Student: The target is bacterial alkyltransferase-like protein 1.

Target sequence: MTDQKFAKIHALVALIPLGEVASYGQIAAHIPGVTARLVGFAMAGLGHGRPGSGDMGDEHAGDEAAIPWHRVVNAKGTISGHAGAAEQRRRLEAEGIHFDAHHRLDLKKHGWSGPDPLTLMDLGLDPETAFTS

Starting binder: SDELKALVDEVQAKADEVGEENMKPDKYRDTLNTLAHIRRSIALARAGLGPPPETQRAKERQYTRLLRAMMRFLERAQRRAEAGLTPEDYDDQ

Structure prediction before any mutation:
């Protein structure tokens, strides 16, 4: 795994607006050679697998502390069973996202439309992926 | 190139045919903004105000691929509209 792939994952996730979510696969689709699993690994590195604040070491958080890892969910609209799952749900609910009785959020209602193609070009990513659905 | 400009015009015409109501608002905006950006790039290059020629040629190859992807997207949106689906009925994630 390269630092370039993680940096691109972080840059895309940072674009997800408050109150919206993306799936791991949606993020991966914009980055050559990146899988949903790698996106999940990158989100865990930002601290969603930790109890508490959900960042990596409060005193050394740096620029990565602002990345909204909590806005990345699985394709079913659920939060996977990680140590950070309760914190992730709390953050999403604070942003106005509702979970139903089956612990699912409505991806049609809260799903992010994805980055625009001009932003993808600026990031050195493939702008075509803005139009693959 | 003149071929690139023709493709821009073709994608614009298809977007007009499909219509704003048959796309998610963000995708319609992305379509129009992308077309405007490519037109500006062509115009600047023709006026001698663009990047070096080899950089411009590389950009135009990327624009061609993007415009073809946009055409495929618009064709899918049109087929979905003809089938009676709204943009909110299908998952584009």
């Amino acid at each position: 795994m390269t630092d370039q792939k993680f940096a691109k994952i972080h840059a895309l996730v940072a674009l997800i607006p408050l109150g919206e979510v993306a799936s791991y696969g949606q993020i991966a689709a914009h980055i050559p050679g990146v899988t949903a699993r790698l996106v999940g690994f990158a989100m865990a590195g930002l601290g969603h697998g930790r109890p508490g604040s959900g960042d990596m070491g409060d005193e050394h958080a740096g620029d990565e502390a602002a990345i909204p890892w909590h806005r990345v969910v699985n394709a079913k609209g659920t939060i996977s069973g990680h140590a950070g799952a309760a914190e992730q749900r709390r953050r999403l609910e604070a942003e106005g996202i509702h979970f139903d009785a089956h612990h699912r959020l409505d991806l049609k209602k809260h799903g992010w439309s994805g980055p625009d193609p001009l932003t993808l070009m600026d990031l050195g990513l493939d702008p075509e992926t803005a139009f693959t659905s | 190139s003149d071929e690139l400009k023709a493709l821009v015009d073709e994608v614009q015409a298809k977007a007009d045919e499909v219509g704003e109501e048959n796309m998610k608002p963000d995708k319609y905006r992305d379509t129009l903004n992308t077309l405007a950006h490519i037109r500006r790039s062509i115009a600047l290059a023709r006026a001698g105000l663009g990047p070096p020629p080899e950089t411009q040629r590389a950009k135009e190859r990327q624009y061609t691929r993007l415009l073809r992807a946009m055409m495929r997207f618009l064709e899918r949106a049109q087929r979905r509209a003809e089938a009676g689906l709204t943009p909110e009925d299908y998952d584009d994630q």

Tutor: All structures and effects on binding here are computed, judged from a model's view of the interface rather than measured.

Student: What does Leu66→Trp in the binder's helix 3 do in the first round?

Tutor: It ranks far lower. Leucine sits against the target's Pro117, Pro127 and Phe131, whereas the tryptophan variant cannot be placed reliably. The large ring may be hard to accommodate there. The start remains the reference.

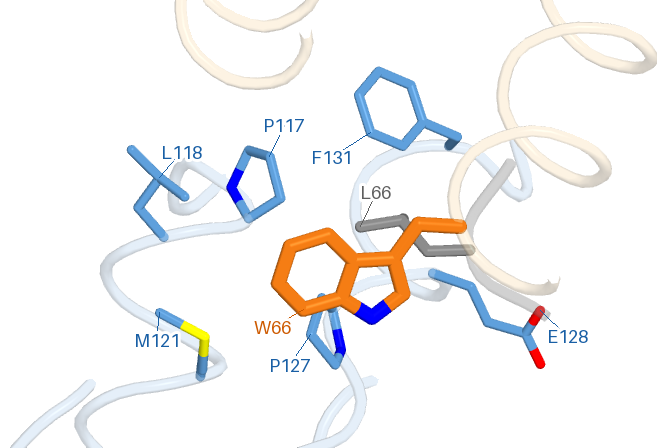
Leu66→Trp, with the old side chain gray, the new one orange, and target residues including Pro117, Pro127 and Phe131 blue. Dashes in these pictures mark polar contacts in a single prediction; the text counts only contacts that most of the models share.

Student: And Asp30→His, in helix 2?

Tutor: That ranks higher and becomes the reference. Both side chains touch the target's Asp116 and Pro117, though histidine gives up contact with Phe131. Removing a negative charge beside Asp116 plausibly helps, even though binder Asp26 loses its hydrogen bond to target Ser113.

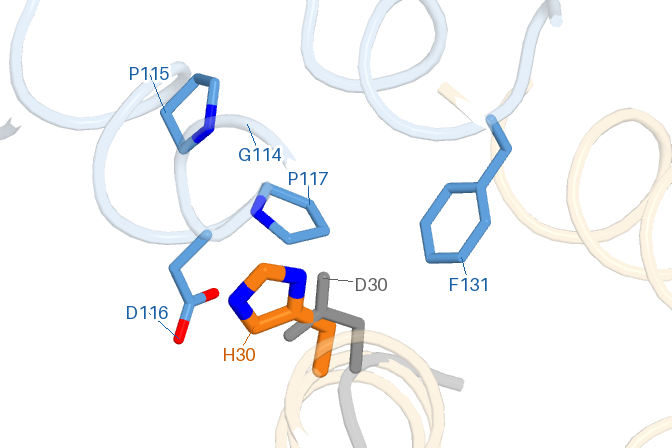
Asp30→His beside target Asp116, Pro117 and Phe131.

Student: What about Lys59→Leu, in helix 3?

Tutor: The ranking hardly moves. Neither residue makes lasting contact with the target in this pose, and lysine stays.

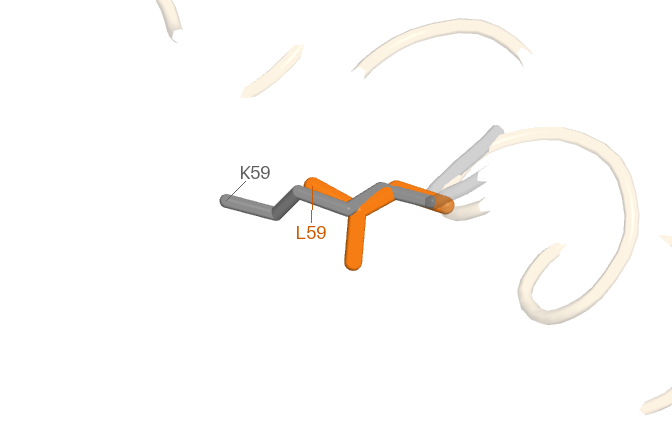
Lys59→Leu, with no target residue near enough to draw.

Student: Suppose His30→Leu comes together with Phe73→Tyr in helix 3?

Tutor: The pair is expected to be a much weaker binder and is dropped. Leucine keeps target Asp116 but loses Pro117, while tyrosine meets target Phe131 as phenylalanine does. Losing the histidine ring could hurt, as could adding a hydroxyl to a nonpolar contact; this round cannot separate them.

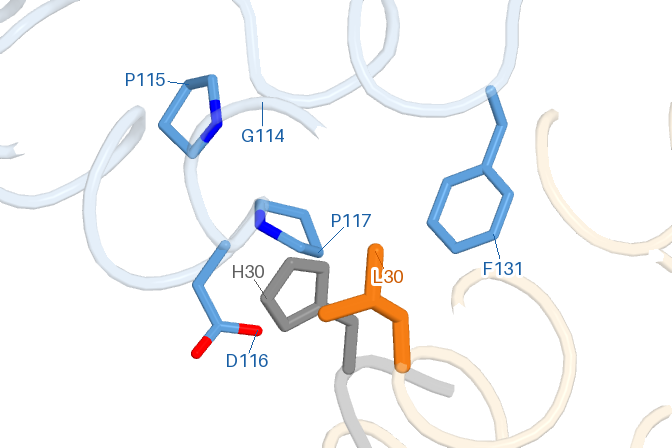
His30→Leu near target Asp116, Pro117 and Phe131.

Student: How does Asp92→Lys fare, in the binder's tail loop?

Tutor: It comes out about level and is not kept. Aspartate only grazes target Ser133 and lysine finds no steady partner, which may be why reversing the charge matters little.

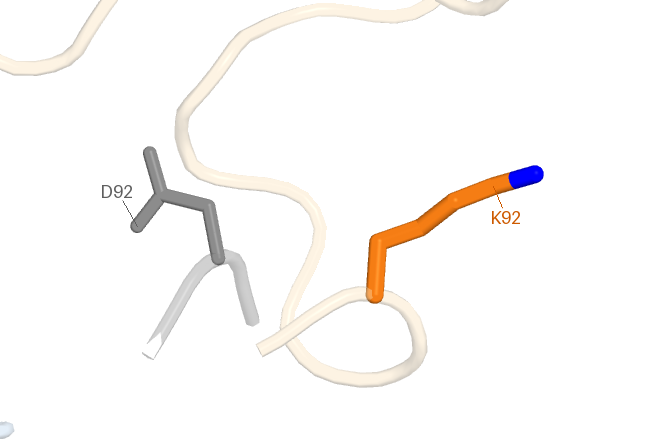
Asp92→Lys, with the old binder overlaid on the new pose and no target residue within drawing range.

Student: And Asp26→Gln, in helix 2?

Tutor: There is no real change, so aspartate stays. Glutamine still touches target Ser113 and removes a like-charge pairing with target Glu20, but binder Arg76 loses its hydrogen bond to the target's Ser133 backbone. These effects may cancel, or each may be small.

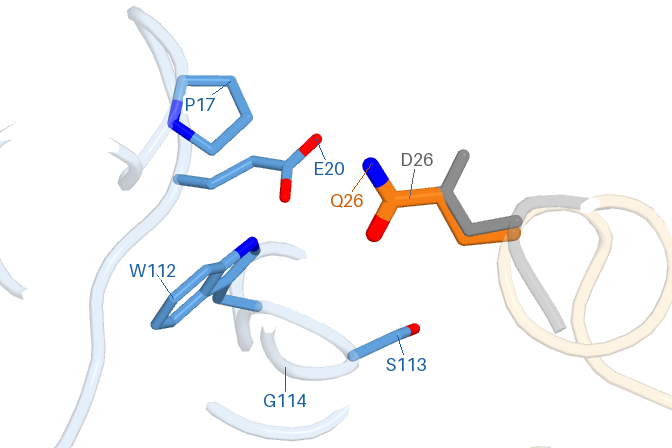
Asp26→Gln near target Glu20 and Ser113.

Student: What happens with Leu66→Val?

Tutor: It ranks far below the reference. There, leucine touches the target's Pro127, Glu128 and Phe131; valine reaches only Pro117 and Pro127. It seems too short to meet Phe131, and its branched shape generally suits helices less well.

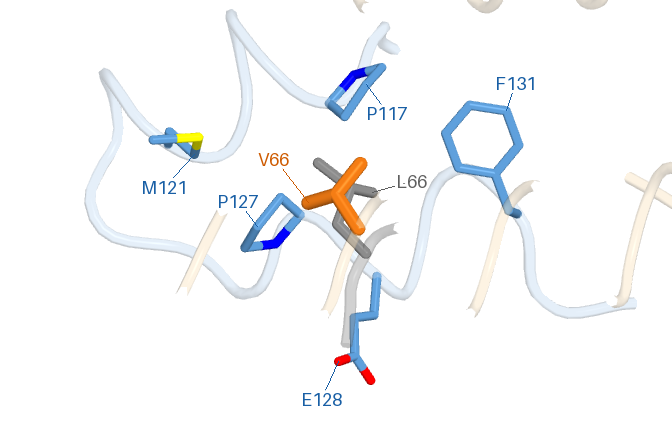
Leu66→Val among target Pro117, Pro127, Glu128 and Phe131.

Student: And Ala69→Ile, a turn along helix 3?

Tutor: A weaker binder is expected. Isoleucine touches target Glu128 as alanine does, but the pose shifts, and binder Lys27 loses its hydrogen bond to the target's Ser113 backbone. The extra bulk probably disturbs a close fit.

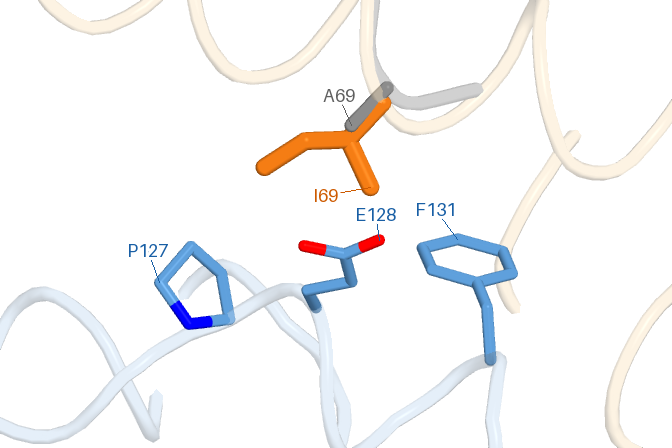
Ala69→Ile near target Pro127, Glu128 and Phe131, with the old binder overlaid on the new pose.

Student: What does Arg65→His do in the same helix?

Tutor: This mutation ranks lower. Either residue only brushes target Glu128. Binder Gln62 loses target Pro127, yet binder Arg72 gains a salt bridge to Glu128, so the contacts give no clear explanation.

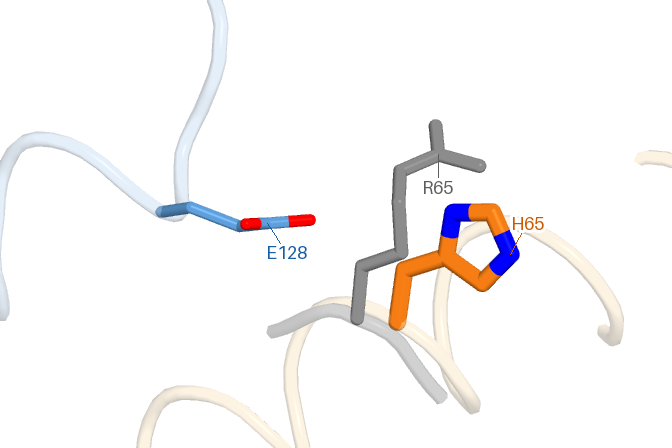
Arg65→His beside target Glu128.

Student: How about His37→Val in helix 2, combined with Ala69→Asp?

Tutor: Together they rank much lower. Valine preserves the contact with target Leu118, but aspartate brings a negative charge close to target Asp126 and Glu128, and the binder shifts. Repulsion is a likely contributor, although neither mutation is tested alone.

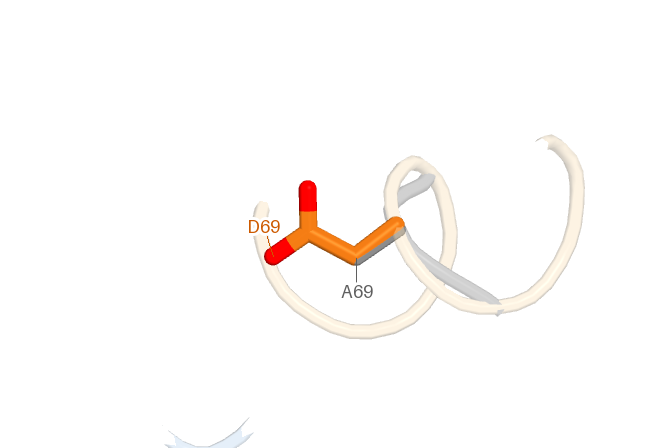
Ala69→Asp, with the old binder overlaid on the new pose and no target residue close enough to show.

Student: What does Leu66→Trp do now that the binder carries His30?

Tutor: It ranks lower than the reference. Tryptophan keeps leucine's partners and adds the target's Pro117, Leu118 and Met121, while binder Gln62 loses target Pro127. Touching more of the target need not mean fitting it better, and the ring may crowd its neighbours.

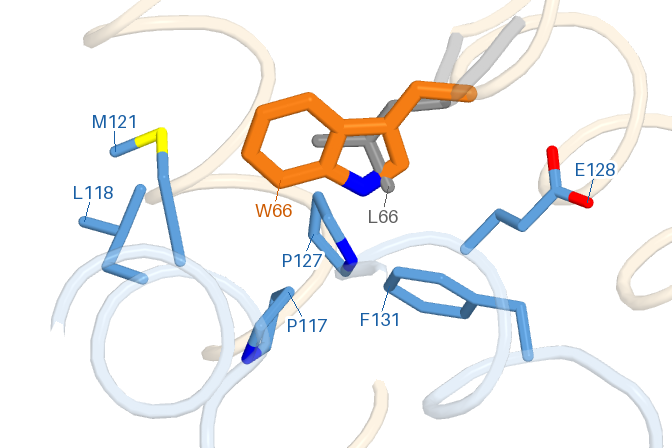
Leu66→Trp among target Pro117, Leu118, Met121, Pro127, Glu128 and Phe131.

Student: And Lys5→Glu, in helix 1?

Tutor: Predicted binding is essentially unchanged. Neither side chain engages the target steadily, and the reference stands.

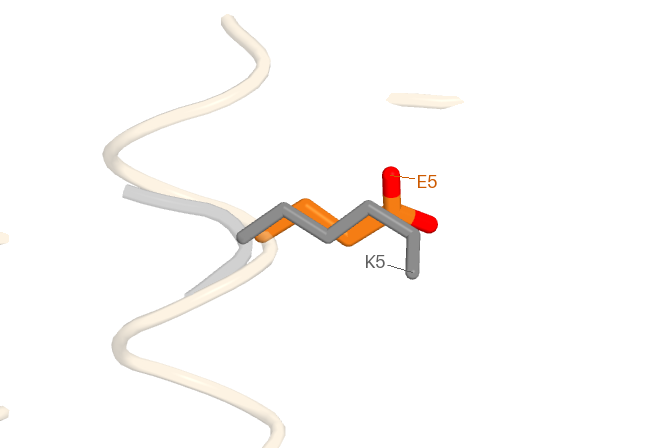
Lys5→Glu, with no target residue near enough to show.

Student: What about Met70→Asp, in helix 3?

Tutor: That is expected to be a far weaker binder. Both residues touch target Phe131, but methionine offers a flexible nonpolar surface, whereas aspartate puts a charge against the ring. Shielding that charge from water is probably costly.

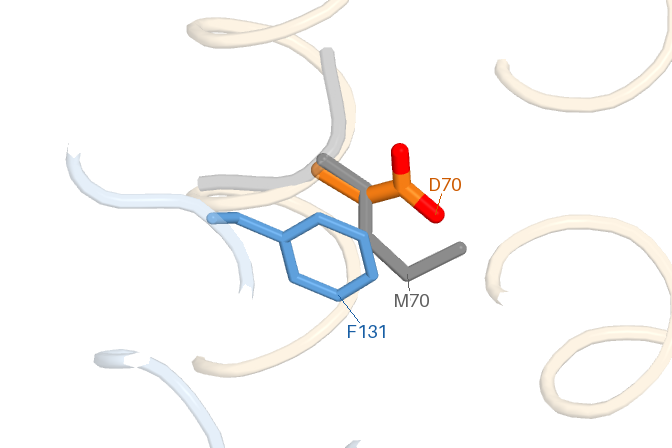
Met70→Asp beside target Phe131.

Student: How does His30→Ile compare?

Tutor: It ranks lower, so histidine stays. Isoleucine holds on to target Pro117 but loses Asp116. This suggests that lacking a negative charge is only part of histidine's advantage, and that its polar ring suits this spot.

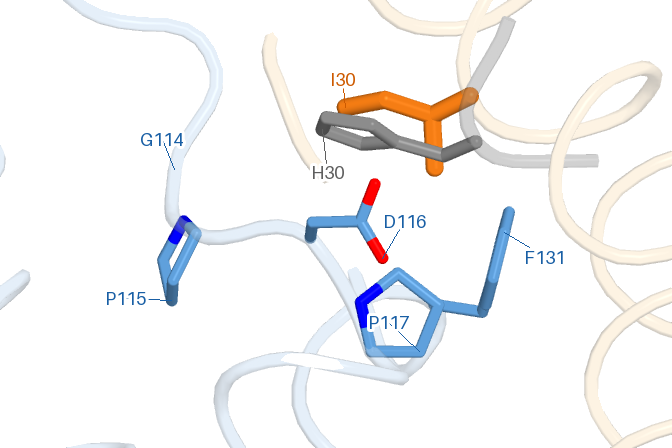
His30→Ile near target Asp116 and Pro117.

Student: What if Gln62→Tyr and Leu66→Phe are combined in helix 3?

Tutor: The design ranks far lower. Both rings keep their predecessors' contacts and add target Pro117, but the pose changes and binder His30 loses target Asp116. Two large rings a turn apart may overfill the space, though neither can be blamed individually.

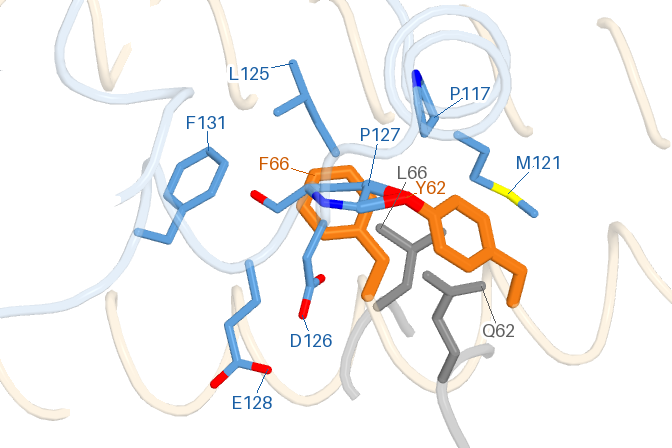
Gln62→Tyr and Leu66→Phe near target Pro117, Met121, Pro127 and Phe131.

Student: And Gln62→Val with Asp92→Tyr?

Tutor: This is expected to be a stronger binder, and both mutations enter the reference. Valine retains target Pro127 and lets go of Met121. Where aspartate only skims target Ser133, tyrosine lies against the target's Leu107 and Gly111 and hydrogen-bonds to its Val21 backbone. That may anchor the tail, but the gain belongs to the pair.

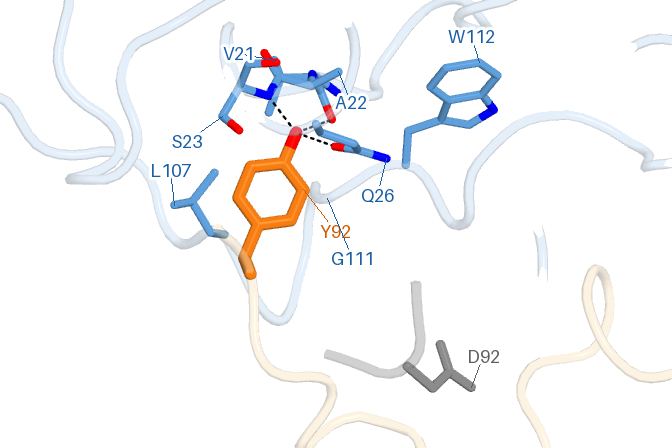
Asp92→Tyr near target Val21, Leu107 and Gly111, with the old binder overlaid on the new pose.

Student: What does His37→Phe do?

Tutor: It ranks higher and is carried forward. Histidine touches only target Leu118, while phenylalanine spans Asp116, Pro117 and Leu118, plausibly because a nonpolar ring suits the proline and leucine. The binder also resettles: its Arg29 gains a hydrogen bond to the target's Gly111 backbone, and its Asp26 moves away from target Glu20.

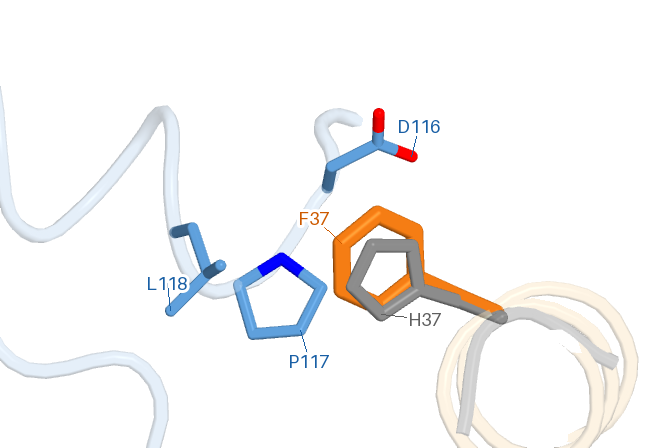
His37→Phe beside target Asp116, Pro117 and Leu118, with the old binder overlaid on the new pose.

Student: Which design is best overall?

Tutor: The one carrying Asp30→His, His37→Phe, Gln62→Val and Asp92→Tyr. It ranks far higher than the start, and its interface is predicted with confidence.

Final binder: SDELKALVDEVQAKADEVGEENMKPDKYRHTLNTLAFIRRSIALARAGLGPPPETQRAKERVYTRLLRAMMRFLERAQRRAEAGLTPEDYDYQ

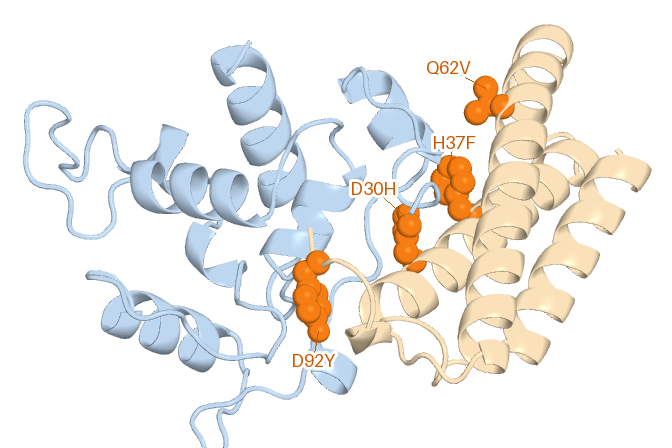
The final complex, with the target pale blue, the binder pale orange and side chains that differ from the start as orange spheres.

Student: So what does this target want from a binder?

Tutor: The predictions favor a well-fitted nonpolar face across helices 2 and 3. The binder's Leu66, Met70 and Phe73 gather around target Phe131, and its Phe37 covers target Pro117 and Leu118. Size appears to matter: leucine at 66 outranks both valine and tryptophan, and alanine at 69 outranks isoleucine. At 30, histidine is preferred to aspartate or isoleucine.

Polar contacts border that face in the final model. Binder Arg65 forms a salt bridge with target Glu128, while the binder's Lys27, Arg29, His30, Arg76 and Arg80 hydrogen-bond to the target backbone. Binder Val62 and Tyr92 are supported only as a pair; in the final pose, valine touches target Met121 and the tyrosine's contacts no longer appear.

The predictions argue against acidic side chains at binder positions 30 and 70, and probably 69, against histidine in place of Arg65, and against extra bulk at 66 or 69.